User: A methionine sits in a helix at this site, with both greasy and charged neighbours. The target is an HPt domain-containing protein from Pseudomonadota, possibly just one domain of it, and the design is an 84-residue minibinder.

Target: MATRGRGEQSASLIPTARTATMHPTSNVSPSVVAQFPLQVITTLTELFGTDLQQWRFIVDLFCETVEQDLANLANAIRTADDDTQIVEAAHRIVGSARMLGHQAIGDAARCIERAAQSIGPYQQRVEDMQSALTCLRALASEFRQQASGCPWSDAAVAG

Starting binder: MSKSKKRLRLRLKAKPTEEEVREALKGVFQFLRYFDLDPDHMRRTLKLILLRLEDEKDSSSSVLISIKYDESSSSFSFKFEEED

Folding the sequences together gives this model.
């Protein structure tokens, strides 16, 4: 196997491209900005500038990942033999939400994580998890709808 | 507990299809979010991988992507190796 450019460990492969903060944010269509929570827009802009194809890739990936984790989480809560499975599934959603900057989804998932670890009455713990799961599902569905209605290519073509 | 999940290796053939790029990104995203120790570091790593995968769309060479979590520094390291 011929290999070339064996990299070192450190993550200093950051491109030498200059900080382009002067252009990317101001050039994003208002209709795209209005689709998403402000913190998500801030995160996408800081990481990818105005490259809407990269935004679309990450947003779609987030939605797919959260939907899979939600299914796993709901199943773990329903079959609840082991709080560890509930905590791990919720924690994955917290991590995904923190990566994208979606505070509401992260907070709802954290509520499930906390309820699964609580030592209060069993009925209250189950009610808290079910309530937070309902909220989390609604938030994830809303975000998927925002992503599906986003004019990714129309904004680029119309310009 | 599971130290076997501290490393991800991906092979992406030359001129990959969009589906192949998407599957590689999914694997990277799912690997990174597990660690959730420093979201800014996780985002930078994801950005670097995405940028490299976009470069590979035009490449005539295959690439091996390795990502490793370094427990001593609580950070990721990664390598991109071209194969001809």
């Amino acid at each position: 196997m011929a290999t070339r450019g064996r990299g070192e460990q450190s993550a200093s492969l950051i491109p030498t491209a200059r900080t382009a903060t002067m252009h990317p944010t101001s050039n994003v269509s208002p209709s795209v900005v209005a689709q998403f929570p402000l913190q998500v827009i801030t995160t996408l802009t800081e990481l990818f500038g105005t490259d809407l194809q990269q935004w679309r890739f990450i947003v779609d990936l987030f939605c797919e990942t959260v939907e899979q984790d939600l299914a796993n989480l709901a199943n773990a809560i329903r079959t609840a033999d082991d709080d560890t499975q509930i905590v791990e599934a919720a924690h994955r959603i917290v991590g995904s939400a923190r990566m994208l900057g979606h505070q509401a989804i992260g907070d709802a998932a954290r509520c499930i994580e906390r309820a699964a670890q609580s030592i209060g009455p069993y009925q209250q713990r189950v009610e808290d998890m079910q309530s937070a799961l309902t909220c989390l599902r609604a938030l994830a569905s809303e975000f998927r709808q925002q992503a599906s209605g986003c004019p990714w290519s129309d904004a680029a073509v119309a310009g | 507990m599971s130290k076997s999940k501290k490393r991800l290796r991906l092979r992406l053939k030359a001129k990959p299809t969009e589906e192949e790029v998407r599957e590689a990104l999914k694997g990277v995203f799912q690997f990174l979010r597990y660690f959730d120790l420093d979201p800014d570091h996780m985002r930078r790593t994801l950005k670097l991988i995405l940028l490299r995968l976009e470069d590979e769309k035009d490449s005539s060479s295959s690439v091996l992507i390795s990502i490793k979590y370094d427990e001593s520094s609580s950070s990721f390291s990664f390598k991109f190796e071209e194969e001809d």

How is each variant judged?

Reply: Structures and outcomes alike are computed, not measured, with each change's effect inferred from the modelled interface. Replacements are always in the binder, and each variant is compared with the parent, the best design so far.

User: Binder Arg33, in helix 1, forms a salt bridge with target Asp69, hydrogen-bonds to Ser96 and touches Thr65 and Arg92. Binder Arg43, in helix 2, lies against target Thr43, Leu47 and Met99 and bonds to the backbone of Arg98 and Met99. Would you expect R33K/R43Q to loosen the hold?

Reply: Yes, the predicted hold loosens greatly, and no reliable pose emerges. Both replacements remove a guanidinium group, whose reach and multiple hydrogen bonds may matter here.

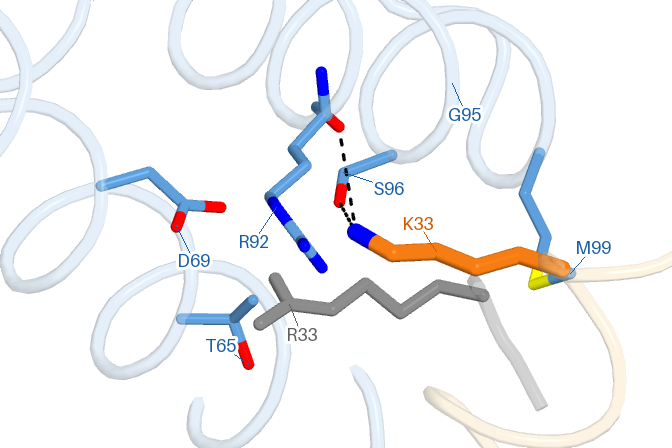
R33K near target Asp69, Arg92 and Ser96, with the old side chain gray, the new one orange and target residues blue. Here and below, any dashes link polar atoms that lie close in one sampled model; only those that persist from model to model count as bonds in the text.

User: Binder Leu50 rests against target Phe48 and Gln54, while Phe78 and Phe80, in strand 3, make no lasting contact. Is L50S/F78Y/F80V worth pursuing?

Reply: Yes, it is predicted to bind better and becomes the parent. The pose shifts, Ser50 only grazes target Phe48, and binder Tyr78 and Val80 pair backbone to backbone with target Ala11 and Gln9. Binder Lys26 and Lys79 gain salt bridges to target Glu64 and Glu8, perhaps offsetting Arg33's lost hydrogen bond.

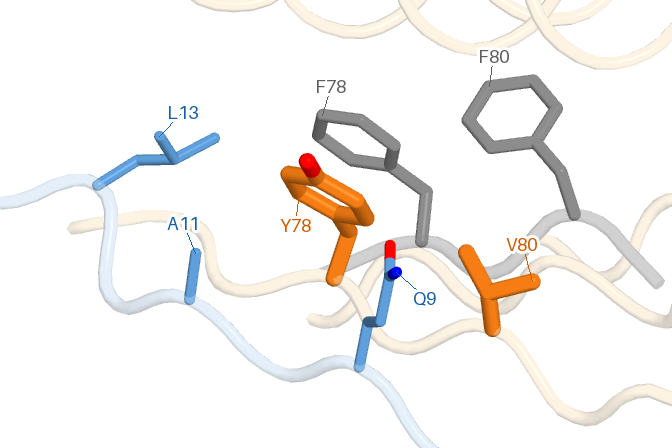
F78Y/F80V beside target Gln9, Ala11 and Leu13.

User: Binder Lys47 lies along target Leu47 and bonds to the Glu46 backbone; binder Ser75 has no stable partner. What does K47N/S75V do to predicted binding?

Reply: Decline. It is steep, with no dependable pose. Asparagine may be too short to do both of lysine's jobs.

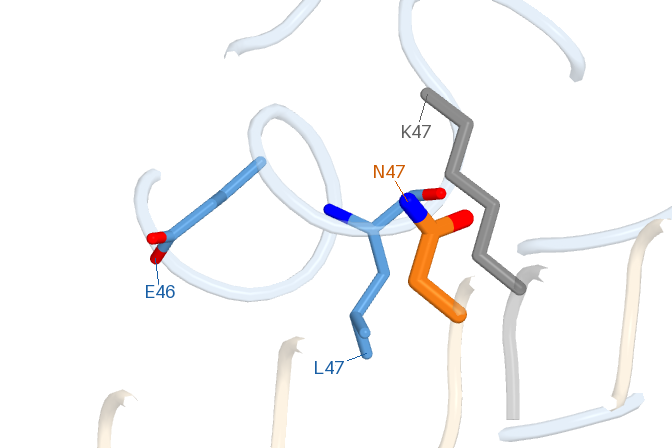
K47N beside target Glu46 and Leu47.

User: Binder Tyr34 and Glu54 brush target His91 and Gln54, respectively. Binder Met42 touches target Met99, and Lys79 pairs with target Glu8. Would Y34L/M42S/E54Q/K79L loosen the hold?

Reply: No, the modelled hold tightens, making this the parent. In a shifted pose, Leu34 meets target Arg92 and makes a backbone hydrogen bond to His91. Ser42 and binder Gln54 keep their partners, while Leu79 has none. Leucine may fit better along the arginine's hydrocarbon stem, though no replacement is isolated.

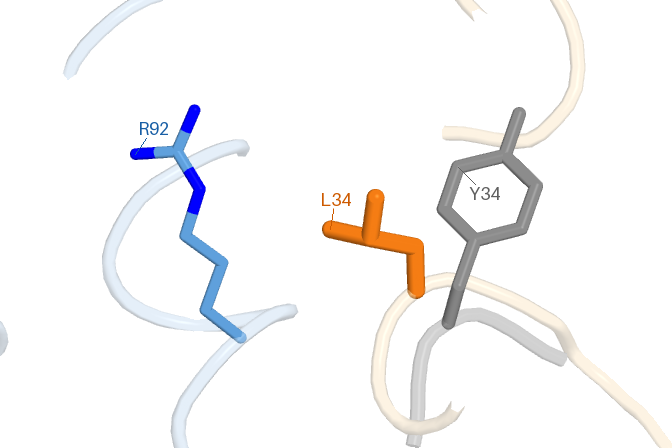
Y34L next to target Arg92.

User: Binder Arg33 still pairs with target Asp69, Leu34 has those new contacts, and Glu82 has no steady ones. Is R33K/L34Q/E82V worth pursuing?

Reply: No, predicted binding is far worse, and the model cannot place it reliably. Shortening the arginine and making its neighbour polar may both weaken the fit around target Arg92.

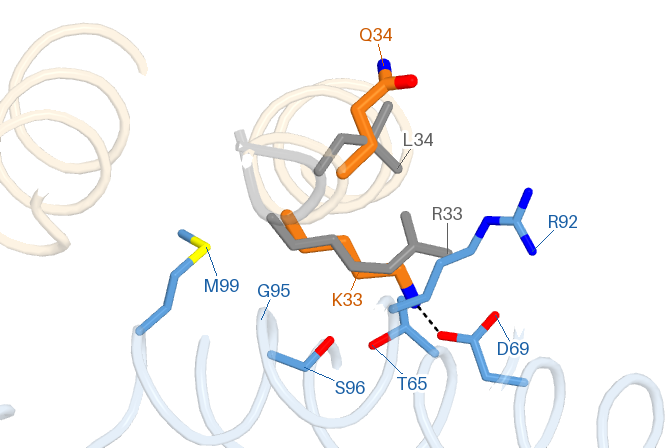
R33K/L34Q near target Asp69, Arg92 and Ser96.

User: Binder Leu25 skims target Ile58 and Leu61, and Arg33 holds its salt bridge. A verdict on L25M/R33Y?

Reply: Decline. The predicted loss is large, and the pose is uncertain. Tyrosine cannot supply a positive charge for target Asp69, a plausible cause.

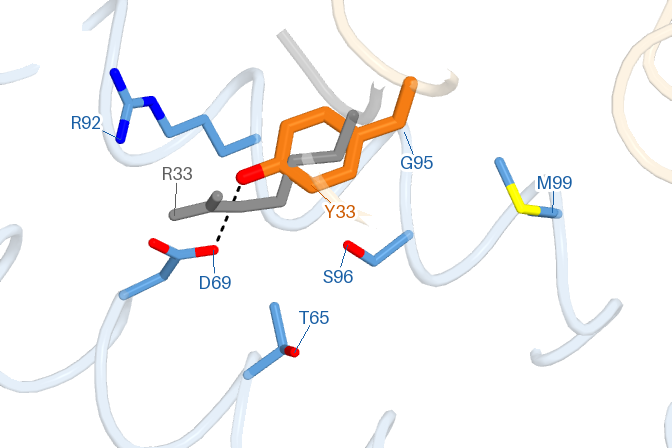
R33Y near target Thr65, Asp69 and Ser96.

User: Binder Phe29 nestles among target Phe62, Thr65, Ser96 and Met99. Binder Met1 touches target His91, Leu46 touches Met99, and Ser50 grazes Phe48 and Gln54. Would M1F/F29W/L46F/S50N loosen the hold?

Reply: Yes, sharply in the prediction, leaving no trustworthy pose. Every side chain grows, and tryptophan in particular may overfill the space around position 29.

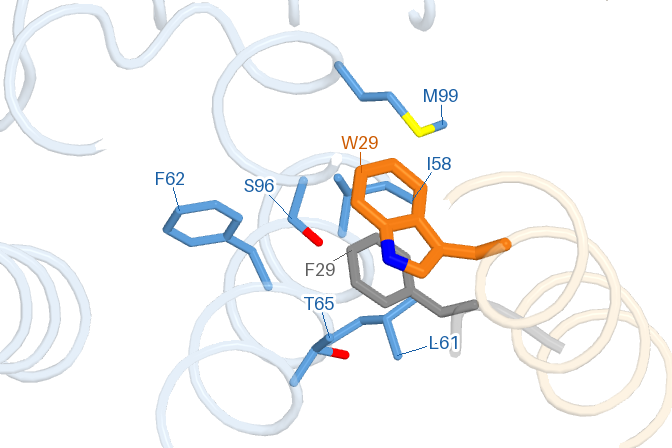
F29W among target Leu61, Phe62, Thr65 and Met99.

User: Binder Leu25 still skims target Ile58 and Leu61, and Leu46 touches target Met99. Is L25Y/L46W worth pursuing?

Reply: No, it is predicted to bind worse. Tyr25 reaches target Phe57, and Trp46 meets Ile58 as well as Met99. The pose moves, perhaps to accommodate the rings, but these added contacts do not explain the loss.

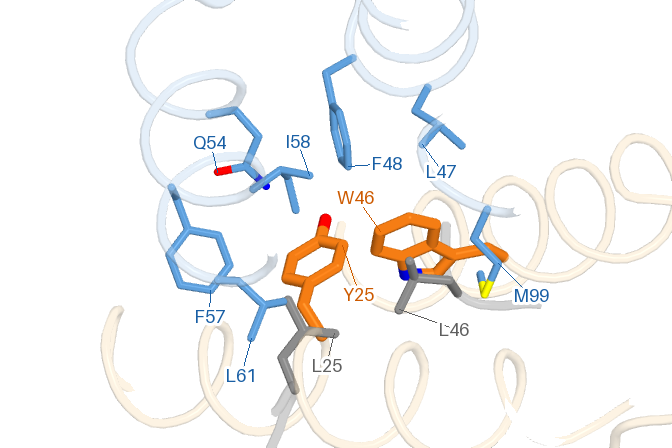
L25Y/L46W near target Phe57, Ile58 and Met99.

User: Binder Glu18 brushes target Phe57, Gln30 hydrogen-bonds to target Thr65, Pro39 lies against target Arg98, and Lys47 bonds to the backbone of target Leu47. A verdict on E18F/Q30N/P39F/K47N?

Reply: Decline. Predicted binding falls a long way, without a convincing pose. K47N appears again, but losing a proline well suited to starting helix 2 could also matter.

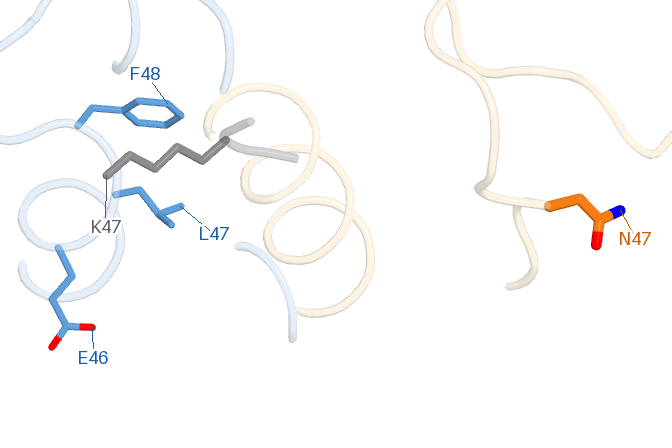
K47N laid onto the parent's pose, near target Glu46, Leu47 and Phe48.

User: Binder Arg22 forms a salt bridge with target Glu64, and Gln30 bonds to target Thr65. Binder Leu51 and Ser77 lack steady partners. Would R22N/Q30L/L51E/S77T loosen the hold?

Reply: No, it is predicted to tighten, and this becomes the parent. Asn22 settles against target Phe57, Leu30 stays against Thr65, and the other two remain uninvolved. As the pose shifts, binder Arg33 bonds to target Ser96 and Lys47 to the Glu46 backbone. Better seating may outweigh the lost polar contacts.

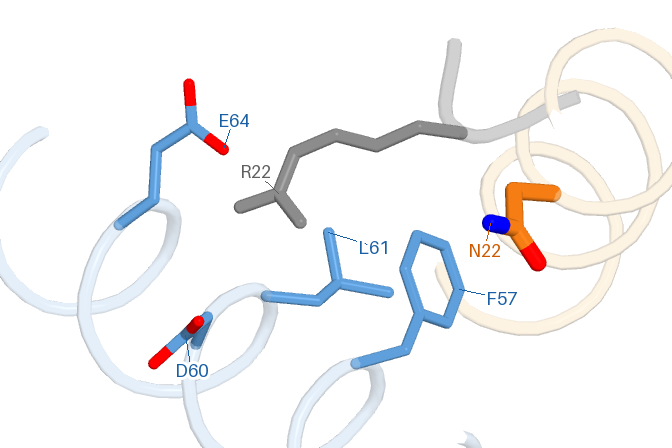
R22N near target Phe57, Leu61 and Glu64.

User: Binder Arg33 now engages target Asp69, Arg92, Gly95 and Ser96, while Ser75 remains free. Is R33K/S75E worth pursuing?

Reply: No, predicted binding is much worse. In an altered pose, Lys33 keeps the Asp69 salt bridge and touches Ser96, but loses the hydrogen bond and the contacts with Arg92 and Gly95. Glu75 gains no partner. This suggests charge alone cannot replace arginine's broad, flat tip.

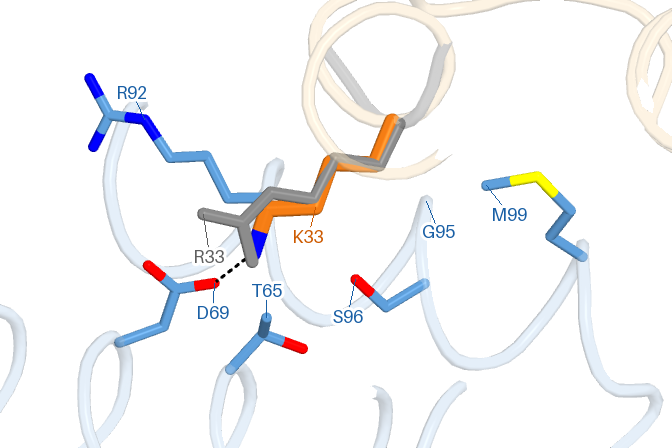
R33K near target Asp69 and Ser96, with the parent laid onto the new pose.

User: Binder Asp36, in the loop between the helices, pairs with target Arg98 and touches His91. Binder Arg33 pairs with target Asp69, Ser42 touches target Met99, and Glu18 is free. A verdict on E18I/R33M/D36E/S42E?

Reply: Decline, and a large one in the model. The binder shifts: Met33 touches target Thr65 and Ser96, Glu36 bonds to His91, and Ile18 and Glu42 skim Gln53 and Met99. Both salt bridges disappear, which probably costs the most.

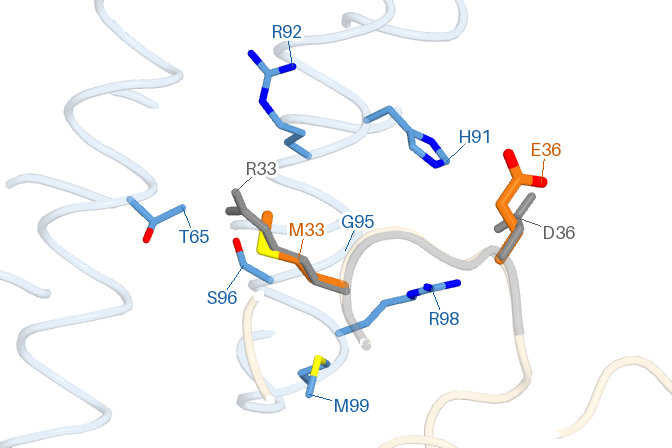
R33M/D36E near target His91, Ser96 and Arg98, with the parent laid onto the new pose.

User: Binder Leu25 now rests on target Phe57, Phe35 brushes target His91, and Asp36 pairs with target Arg98. Would L25Y/F35L/D36V loosen the hold?

Reply: Yes, the predicted hold is far looser. The pose changes, with Tyr25 moving to target Phe48 and Leu35 still brushing His91. Val36 only grazes His91 and Arg98, and binder Arg33, Arg43 and Ser50 lose hydrogen bonds. The missing charge and the bulkier ring may both contribute.

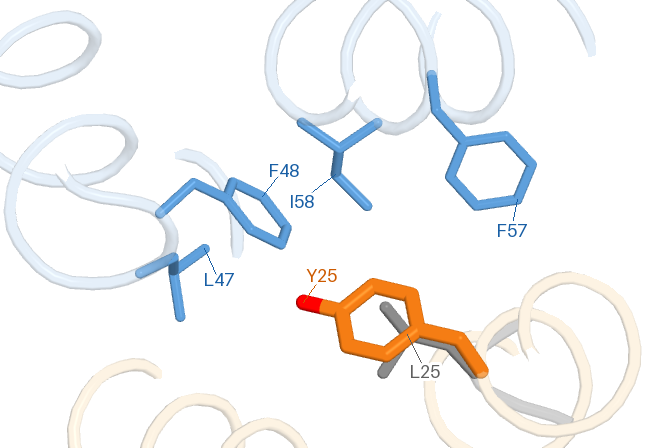
L25Y near target Phe48 and Phe57, with the parent laid onto the new pose.

User: Binder Lys26, Leu32, Leu46 and Gln54 touch target Leu61, Met99, Leu47 and Gln54, respectively. Is K26L/L32P/L46I/Q54H worth pursuing?

Reply: No, it is expected to bind far worse and finds no reliable pose. Proline lacks a backbone hydrogen-bond donor and may distort helix 1 right beside Arg33.

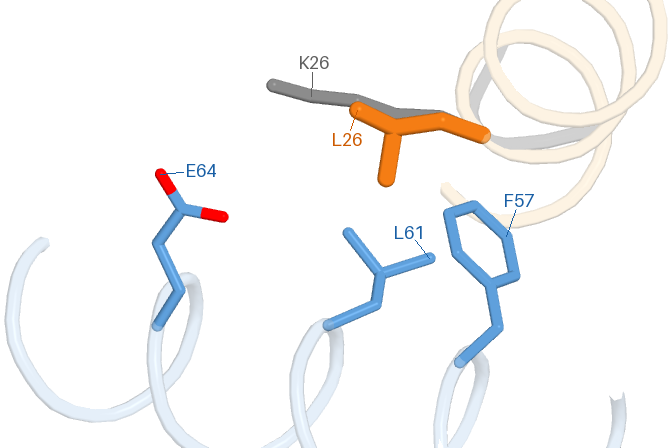
K26L laid onto the parent's pose, near target Phe57, Leu61 and Glu64.

User: Binder Leu32 touches target Met99, and Leu37 makes a backbone hydrogen bond to target Arg98. A verdict on L32I/L37V?

Reply: Improvement. With better predicted binding, it becomes the parent. Both contacts persist, while binder Phe29 gains target Ile58 and Arg43 forms a salt bridge with target Glu46. The branched side chains may subtly adjust how the helices sit.

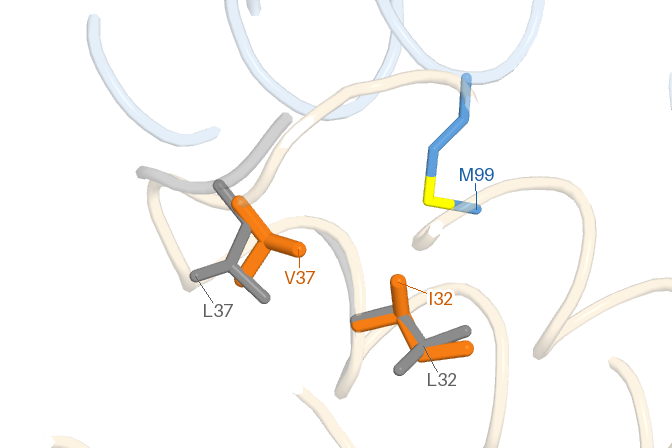
L32I/L37V near target Met99.

User: Binder Ser50 hydrogen-bonds to target Gln54. Binder Glu18 brushes target Gln53, Lys26 touches Leu61, and Pro39 touches Arg98. Would E18Q/K26L/P39L/S50I loosen the hold?

Reply: Yes, greatly, by prediction. Gln18 loses contact, Leu26 and Leu39 keep their partners, and Ile50 trades the hydrogen bond for contact with target Phe48. The pose shifts, parting binder Phe29 from target Ile58 and Arg43 from Met99, so the extra hydrophobic surface seems to spoil the seating.

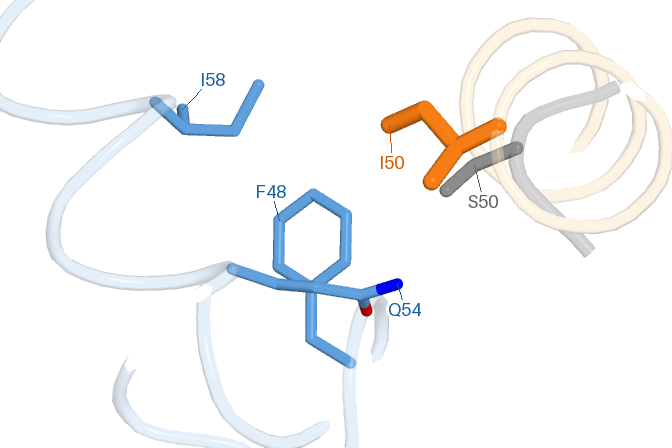
S50I near target Phe48, Gln54 and Ile58.

User: Binder Leu25, Lys26, Ile32 and Gln54 touch target Phe57, Leu61, Met99 and Gln54, respectively. Is L25V/K26M/I32V/Q54M worth pursuing?

Reply: No, modelled binding is worse. All four keep their partners, but the recent gains at target Ile58 and Glu46 vanish. The smaller valines may support the fit less well.

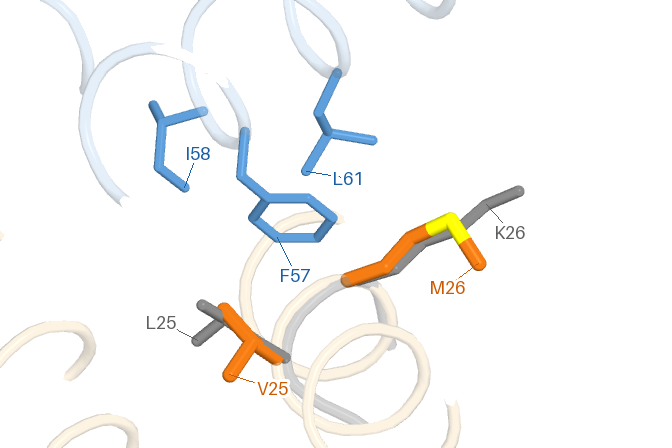
L25V/K26M near target Phe57, Ile58 and Leu61, with the parent laid onto the new pose.

User: Binder Phe29 sits among target Ile58, Leu61, Ser96 and Met99. Binder Asn22 touches target Phe57, Lys26 touches Leu61, and Lys47 engages Leu47 and the Glu46 backbone. A verdict on N22E/K26Y/F29L/K47V?

Reply: Decline. The predicted drop is severe, with no credible pose. Leucine may underfill the ring's space, and valine cannot make lysine's side-chain hydrogen bond.

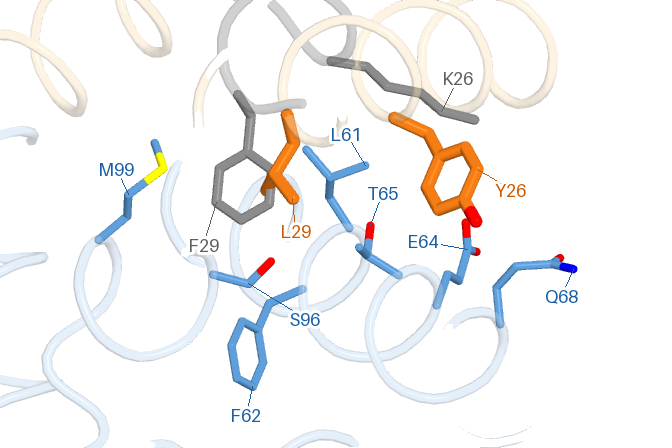
K26Y/F29L near target Leu61, Thr65 and Met99.

User: Which design is best overall?

Reply: The L32I/L37V variant, which also carries L50S/F78Y/F80V, Y34L/M42S/E54Q/K79L and R22N/Q30L/L51E/S77T. It is predicted to bind far better than the start, with a confidently modelled interface.

Final binder: MSKSKKRLRLRLKAKPTEEEVNEALKGVFLFIRLFDVDPDHSRRTLKLISERLQDEKDSSSSVLISIKYDESSSSFTYLVEEED

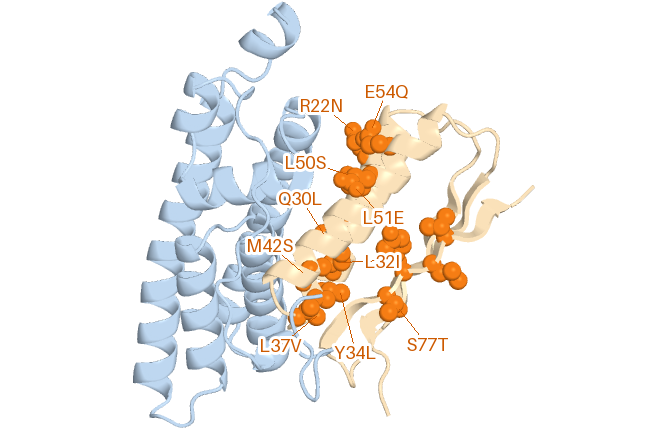
The final complex, with the target pale blue, the binder pale orange and side chains that differ from the start as orange spheres.

User: What does this target want from a binder?

Reply: The predictions favor a hydrophobic centre bordered by specific polar contacts, though every variant combines replacements, so individual roles are inferred. Binder Phe29 fills the centre among target Ile58, Leu61 and Met99, supported by medium-sized aliphatic residues at 25, 30, 32, 34 and 46.

At the edges, they favor binder Arg33 for target Asp69 and Ser96, Asp36 for target Arg98, and the long, positive Arg43 and Lys47 for target Glu46 and Leu47. A small, polar Ser50 suits target Gln54, and binder Lys26 and Pro39 are best kept.

They disfavor replacing Arg33, even with lysine, resizing Phe29, shortening Lys47, adding aromatic bulk at 25 or 46, and putting proline inside helix 1.